# Editing a helical minibinder against EprI

The binding site on the bacterial protein EprI poses a problem of mixed chemistry. Its helices expose aromatic and aliphatic side chains among acidic and polar ones, so a binder must cover nonpolar surface while accommodating nearby charges.

Target sequence: MADWNGYIMDISKQFDQGVDDLNQQVEKALEDLATNPSDPKFLAEYQSALAEYTLYRNAQSNVVKAYKDLDSAIIQNFR

Starting binder, 92 residues: SRFIEFLNRIIEHLESIKKYAKSAEDILRRFESLLYLVKDNVQYFNKKERKLLAAIMKQVIVLIDKVPGADKEKSRKLKREIEEFIKNELLN

Modelled complex:
Amino acid sequence: MADWNGYIMDISKQFDQGVDDLNQQVEKALEDLATNPSDPKFLAEYQSALAEYTLYRNAQSNVVKAYKDLDSAIIQNFR
Amino acid sequence: SRFIEFLNRIIEHLESIKKYAKSAEDILRRFESLLYLVKDNVQYFNKKERKLLAAIMKQVIVLIDKVPGADKEKSRKLKREIEEFIKNELLN
């Protein structure tokens, strides 16, 4: 029963676990900024953490899409 | 980050297979190329990143089984090579 949908779910679940780590980094960077609000270093670190989260989510979506598209292409082009 | 950039390289590789692969043999060769791309870079990634790469490579095994007309021996050899890579270098 580990079909195409099952392994795609496993990929997405592994991404989700990495998302939790990135969320914690964003929260920590926000806390550091709140403690030191006039220090531009902490603003830059918060912005960097948030950008990393966004890029990671984009990669998650794109990996899933690439595999779905490739599965369809294999079925269509070689049948 | 380096890992995200690497994920984008994997995505591009998968997209190129969809766009340019001409035959079952070509698809297998391109999956093998993807295996070596990951092998050459695994040393730069931590345990959590390697777990994600393992899930990615497991899906390649699933796709190899769906390639109609592929040489059965070449397919079996490639799948075994991927499985050993996952076990020995990604999930060790």

All structures and outcomes here are computed predictions, and none has been checked by experiment. Each candidate is compared with the reference, the best design up to that point. Edits are always in the binder, and EprI residues are labeled as the target's.

## Proline in place of Ala24, lysine in place of Pro68

Ala24 in helix 2 grazes target Phe78, and loop residue Pro68 packs against it. The predicted effect is favorable for binding, and this candidate becomes the reference. Pro24 packs on target Phe78, while Lys68 forms a backbone-to-backbone hydrogen bond with it and contacts target Arg79. Together they probably secure the target's C-terminus.

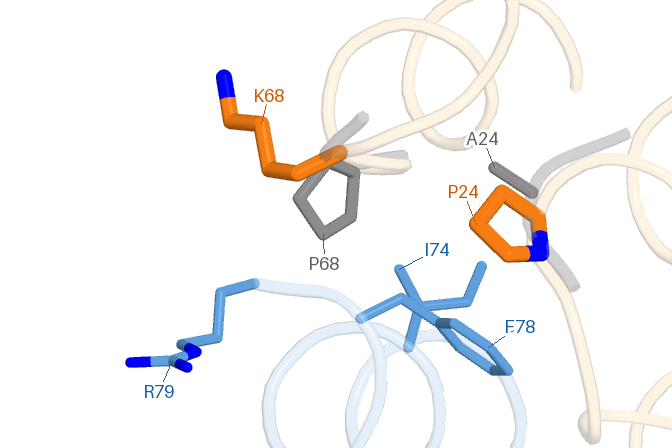
Pro24 and Lys68 near target Phe78 and Arg79, with old side chains gray, new ones orange and target residues blue. In every panel, a dashed line is a polar contact in that particular model; some don't hold up in repeat predictions, and the text doesn't count them.

## Lysine in place of Ile17, glutamate in place of Pro24, glutamine in place of Lys58

The original residues contact target Leu70, Phe78 and Tyr7, respectively. The sequence containing these edits is predicted to bind more loosely. Glu24 and Gln58 keep their partners, but Lys17 hardly reaches target Leu70. Placing charges beside nonpolar side chains may be the cost.

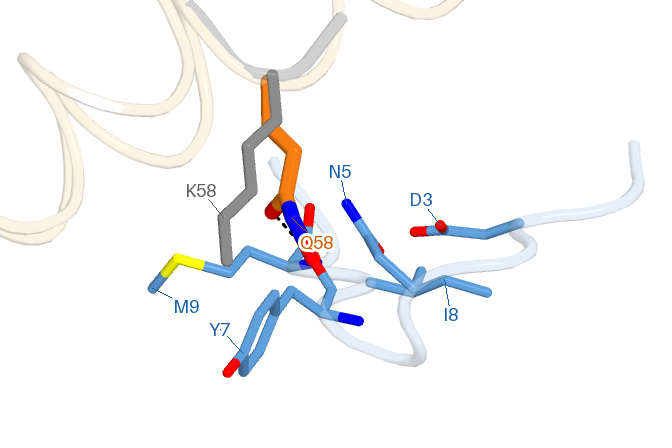
Glutamine in place of Lys58, near target Tyr7 and Ile8.

## Tyrosine in place of Phe31, valine in place of Leu52, leucine in place of Val62

Phe31 rests on target Leu70, Leu52 on target Ile11, Gln14 and Phe15, and Val62 on target Tyr7. As a variant of the reference, this is a much weaker binder in the model. Leu62 adds target Trp4, but Tyr31 loses steady contact and the shorter Val52 loses target Ile11, suggesting poorer nonpolar packing.

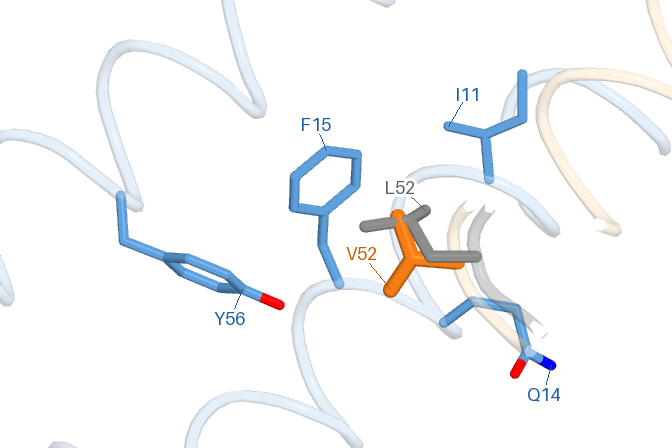
Valine in place of Leu52, near target Ile11, Gln14 and Phe15.

## Tyrosine in place of Leu52, phenylalanine in place of Val60, leucine in place of Lys66

Along helix 3, Leu52 contacts the patch around target Phe15, Val60 touches target Tyr67, and Lys66 pairs with target Asp71. Carrying these edits, the binder is expected to attach far less firmly. Tyr52 shifts to target Phe15 and Tyr56, Phe60 keeps its partner, and the salt bridge disappears. Crowding and lost charge pairing may both contribute.

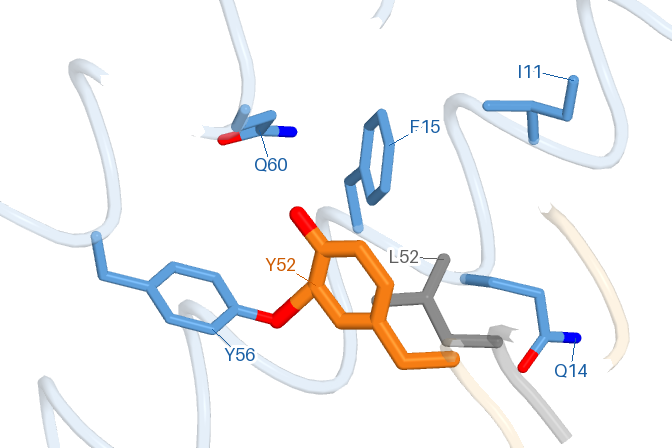
Tyrosine in place of Leu52, near target Phe15 and Tyr56.

## Glutamine in place of Leu7, glutamate in place of Ala21, lysine in place of Pro24

Leu7 in helix 1 packs on target Phe15 and Ala59; Ala21 skims target Phe78, which Pro24 contacts. This variant is predicted to leave the binder much less able to bind. Glu21 reaches target Ala73 and Lys24 keeps its partner, but Gln7 largely withdraws and the binder's Lys18 loses its salt bridge. An amide probably suits Leu7's nonpolar patch poorly.

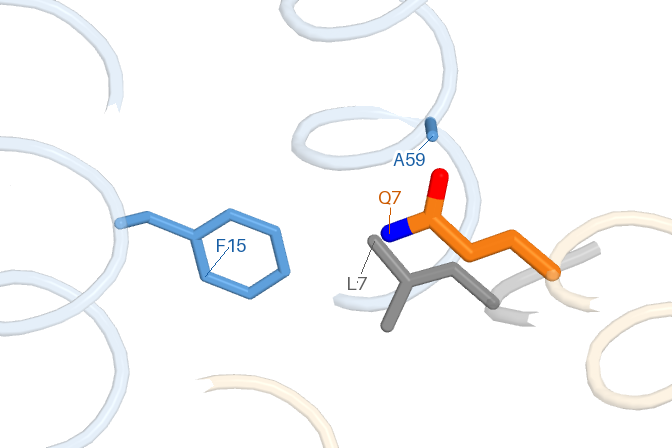
Glutamine in place of Leu7, near target Phe15 and Ala59.

## Leucine in place of Ile4, phenylalanine in place of Lys18

Ile4 lies against target Glu52, Leu55 and Tyr56, and Lys18 forms a salt bridge with target Asp69. The modelled effect is unfavorable for binding. Leu4 keeps the same partners, while Phe18 packs on target Asp69, Leu70 and Ala73. The added packing may not repay the lost charge pair.

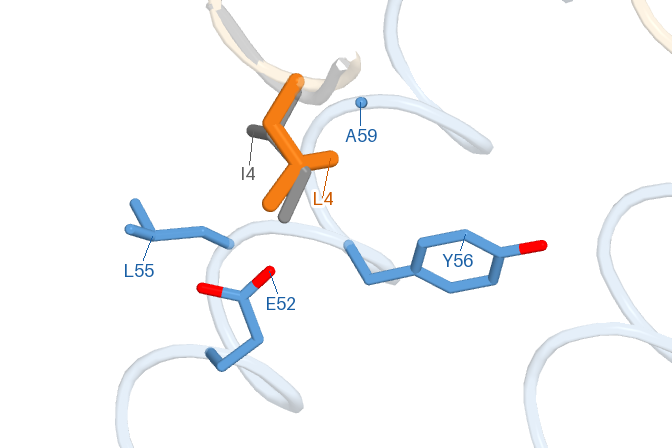
Leucine in place of Ile4, near target Glu52, Leu55 and Tyr56.

## Threonine in place of Ile4, serine in place of Ile56, asparagine in place of Gln59

Ile4 covers the patch around target Leu55, Ile56 touches target Ile11 and Tyr67, and Gln59 touches target Ile8 and Tyr67. The resulting sequence is predicted to bind more loosely. Ser56 and Asn59 add hydrogen bonds to target Tyr67 and the Tyr7 backbone, respectively, but Thr4 retains only target Leu55. Reduced packing may outweigh those bonds.

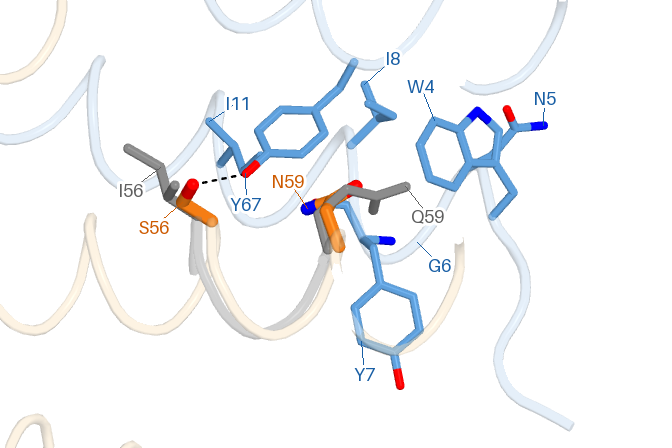
Serine in place of Ile56 and asparagine in place of Gln59, near target Tyr7, Ile11 and Tyr67.

## Alanine in place of Phe3, asparagine in place of Ile56, isoleucine in place of Val60

Phe3 brushes target Tyr56; Ile56 and Val60 both contact target Tyr67. This candidate is a weaker predicted binder than the reference. Asn56 adds a hydrogen bond to target Tyr67, and Ile60 stays against it. However, Ala3 has no steady partner and the binder's Ser1 and Ile4 release target Glu52, suggesting a loosened N-terminus.

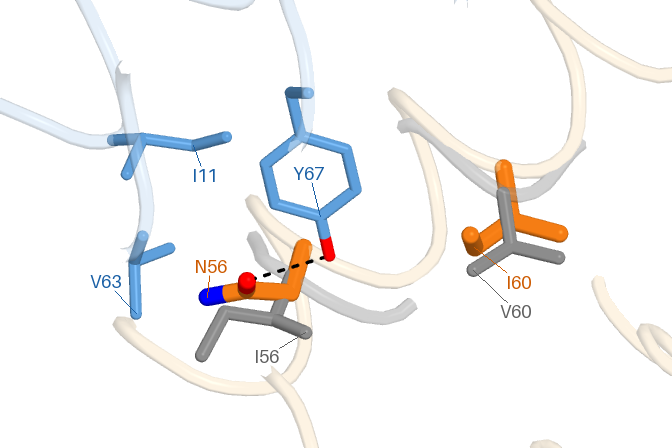
Asparagine in place of Ile56 and isoleucine in place of Val60, near target Ile11 and Tyr67.

## Aspartate in place of Val67

Val67, in the loop after helix 3, packs on target Ile74. Carrying aspartate, the binder is expected to attach about as firmly, and the edit is not kept. Asp67 makes only glancing contact, but the binder's Ile27 and Phe31 now meet target Ile74, possibly compensating.

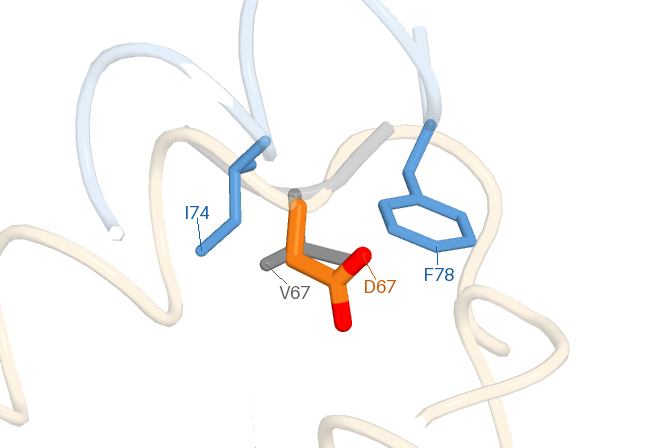
Aspartate in place of Val67, near target Ile74 and Phe78.

## Phenylalanine in place of Ile11

The binder's Ile11 sits against target Ala59, Asn62 and Val63. The variant is predicted to be less able to bind. Phe11 keeps target Asn62 and reaches Ala66 but loses the other two, and the binder's Glu15 approaches the like-charged target Asp69. The ring probably fits this spot poorly.

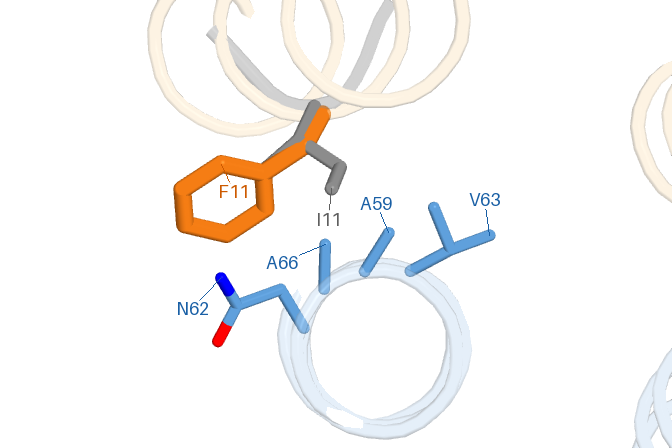
Phenylalanine in place of Ile11, near target Ala59, Asn62, Val63 and Ala66.

## Phenylalanine in place of Asn8

Asn8 in helix 1 scarcely touches target Ala59. The computed effect is favorable for binding, and this candidate becomes the reference. Phe8 packs on target Asn58 and Ala59, probably covering surface that the small amide leaves open.

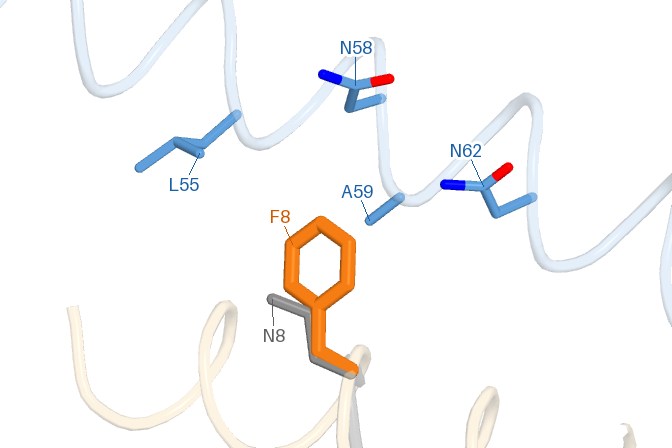
Phenylalanine in place of Asn8, near target Asn58 and Ala59.

## Valine in place of Ser1, asparagine in place of Lys48, proline in place of Lys58

Ser1 hydrogen-bonds to target Glu52, Lys48 pairs with target Asp21, and Lys58 rests on target Tyr7. The sequence containing these edits binds more loosely in the model. Both polar links vanish, although the binder's Arg2 picks up target Glu52. Pro58 keeps its contact but may strain helix 3.

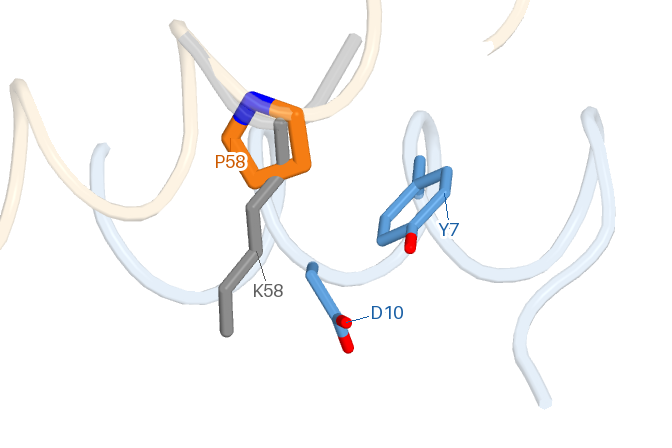
Proline in place of Lys58, near target Tyr7 and Asp10.

## Tyrosine in place of Leu14, leucine in place of Gln59

Leu14 contacts target Ala66 and Tyr67; Gln59 contacts target Trp4, Ile11 and Tyr67. This variant is a far weaker predicted binder. Tyr14 adds target Leu70 and Leu59 trades target Trp4 for Tyr7, while the binder's Ile56 and Val60 stop packing on target Tyr67. The new shapes may disrupt packing around that ring.

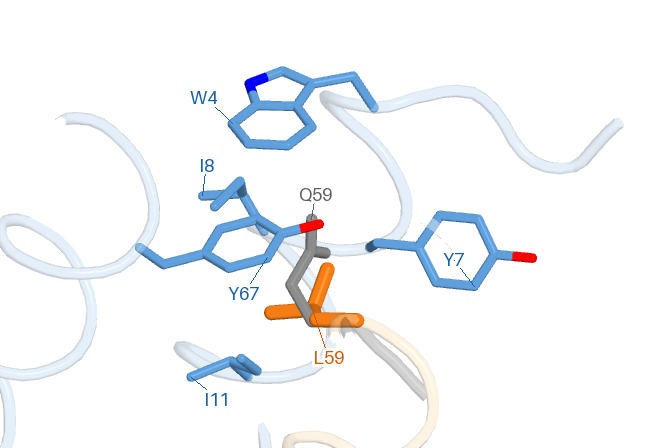
Leucine in place of Gln59, near target Tyr7, Ile11 and Tyr67.

## Tyrosine in place of Leu52, histidine in place of Lys68

Leu52 packs on target Gln14 and Phe15, and Lys68 holds target Phe78 and Arg79. Carrying both edits, the binder is expected to attach much less firmly. His68 preserves its contacts and Tyr52 adds target Ile11, but packing is lost elsewhere, including on target Trp4. The larger ring may displace helix 3.

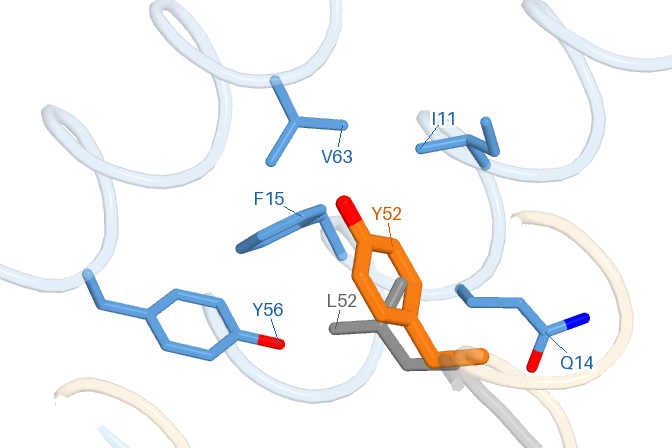
Tyrosine in place of Leu52, near target Ile11, Gln14 and Phe15.

## Lysine in place of Arg50

Arg50 in helix 3 has no steady target partner. The variant is predicted to be about as able to bind and is not kept. Lys50 also makes no lasting contact and preserves the charge, which probably explains the tolerance.

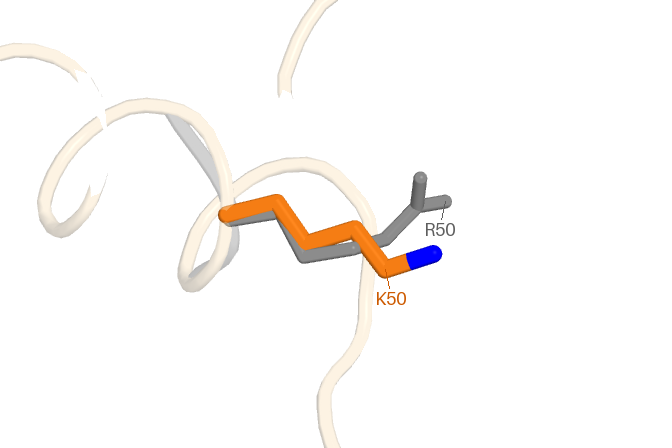
Lysine in place of Arg50, with no target residue close enough to draw.

## Tryptophan in place of Lys51, tyrosine in place of Leu52

Lys51 grazes target Gln14, while Leu52 packs on target Gln14 and Phe15. The predicted effect is strongly unfavorable for binding. Trp51 finds no steady partner, and Tyr52 again adds target Ile11. All three candidates with Tyr52 fare far worse, implicating its bulk or hydroxyl, although it is never tested alone.

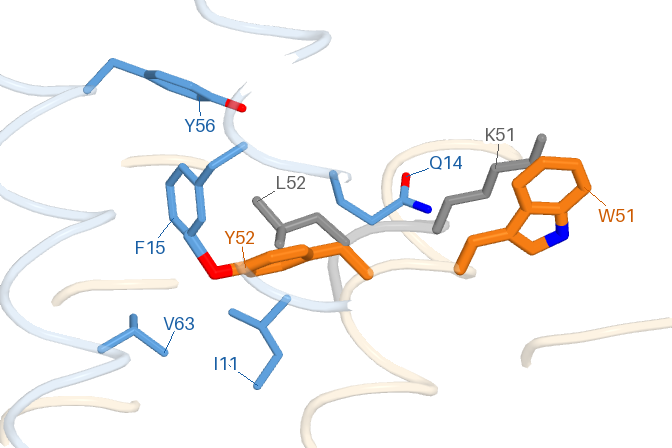
Tryptophan in place of Lys51 and tyrosine in place of Leu52, near target Gln14 and Phe15.

## Glutamine in place of Glu49

Glu49 in helix 3 makes no lasting target contact. The edited sequence is predicted to bind about as tightly, and the reference stands. Gln49 likewise has no partner, so the charge here probably matters little.

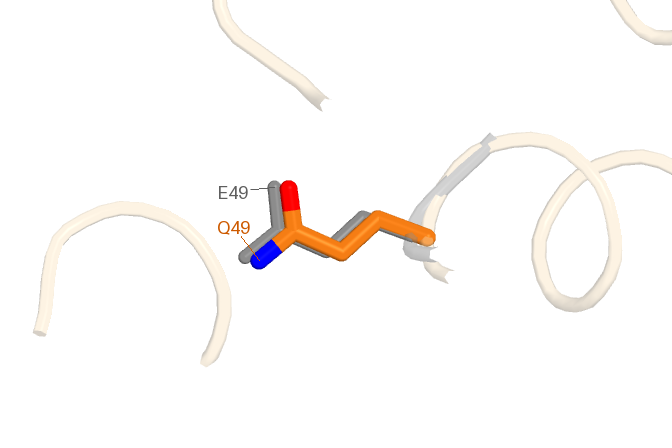
Glutamine in place of Glu49, with no target residue within drawing range.

## Glutamine in place of Ile56, alanine in place of Gln59, alanine in place of Val62

Ile56 contacts target Tyr67, Gln59 contacts target Trp4, Ile11 and Tyr67, and Val62 contacts target Trp4 and Tyr7. This candidate is a stronger predicted binder and becomes the reference. Gln56 hydrogen-bonds to target Tyr67 and, unlike serine or asparagine, also reaches target Ile11. Both alanines keep their aromatic partners and may let the helix sit closer, though no edit is isolated.

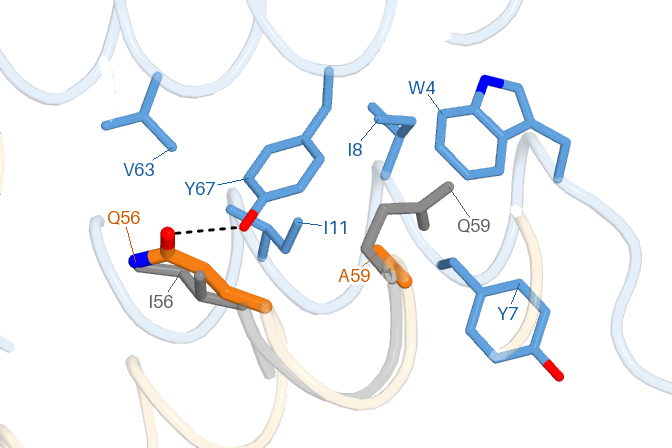
Glutamine in place of Ile56 and alanine in place of Gln59, near target Trp4, Ile11 and Tyr67.

## What the target asks of a binder

The last candidate is the best overall, carrying Phe8, Pro24, Gln56, Ala59, Ala62 and Lys68. It is predicted to bind far better than the starting design, with a confidently modelled interface.

Final sequence: SRFIEFLFRIIEHLESIKKYAKSPEDILRRFESLLYLVKDNVQYFNKKERKLLAAQMKAVIALIDKVKGADKEKSRKLKREIEEFIKNELLN

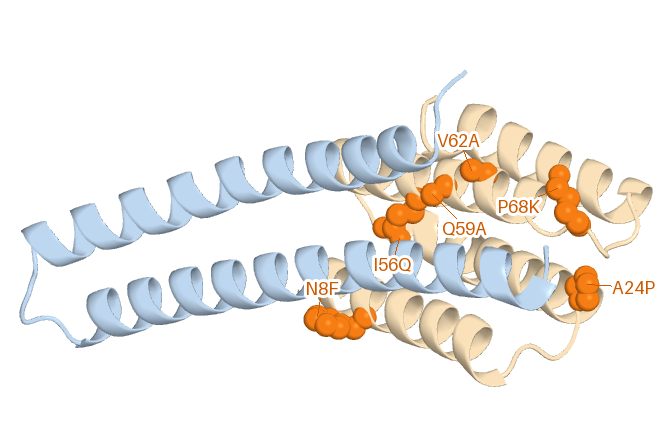
The final complex, with the target pale blue, the binder pale orange and side chains that differ from the start as orange spheres.

The predictions favor aliphatic side chains at binder positions 4, 7, 11, 14, 17 and 52, with phenylalanine at 8 and 31. Around target Trp4, Tyr7 and Tyr67, they favor the binder's Gln56, Ala59 and Ala62 as a set, alongside the untested Leu63. The binder's Pro24 and Lys68 hold the target's C-terminus, and its Lys18, Lys48 and Lys66 pair with target Asp69, Asp21 and Asp71.

The models disfavor phenylalanine at binder position 11 and, on evidence from combined edits, tyrosine at 52, polar replacements at 7 and 17, and removal of the salt bridges. Added bulk is favored where it covers open surface, as at position 8, and is best avoided where an aliphatic side chain already fits.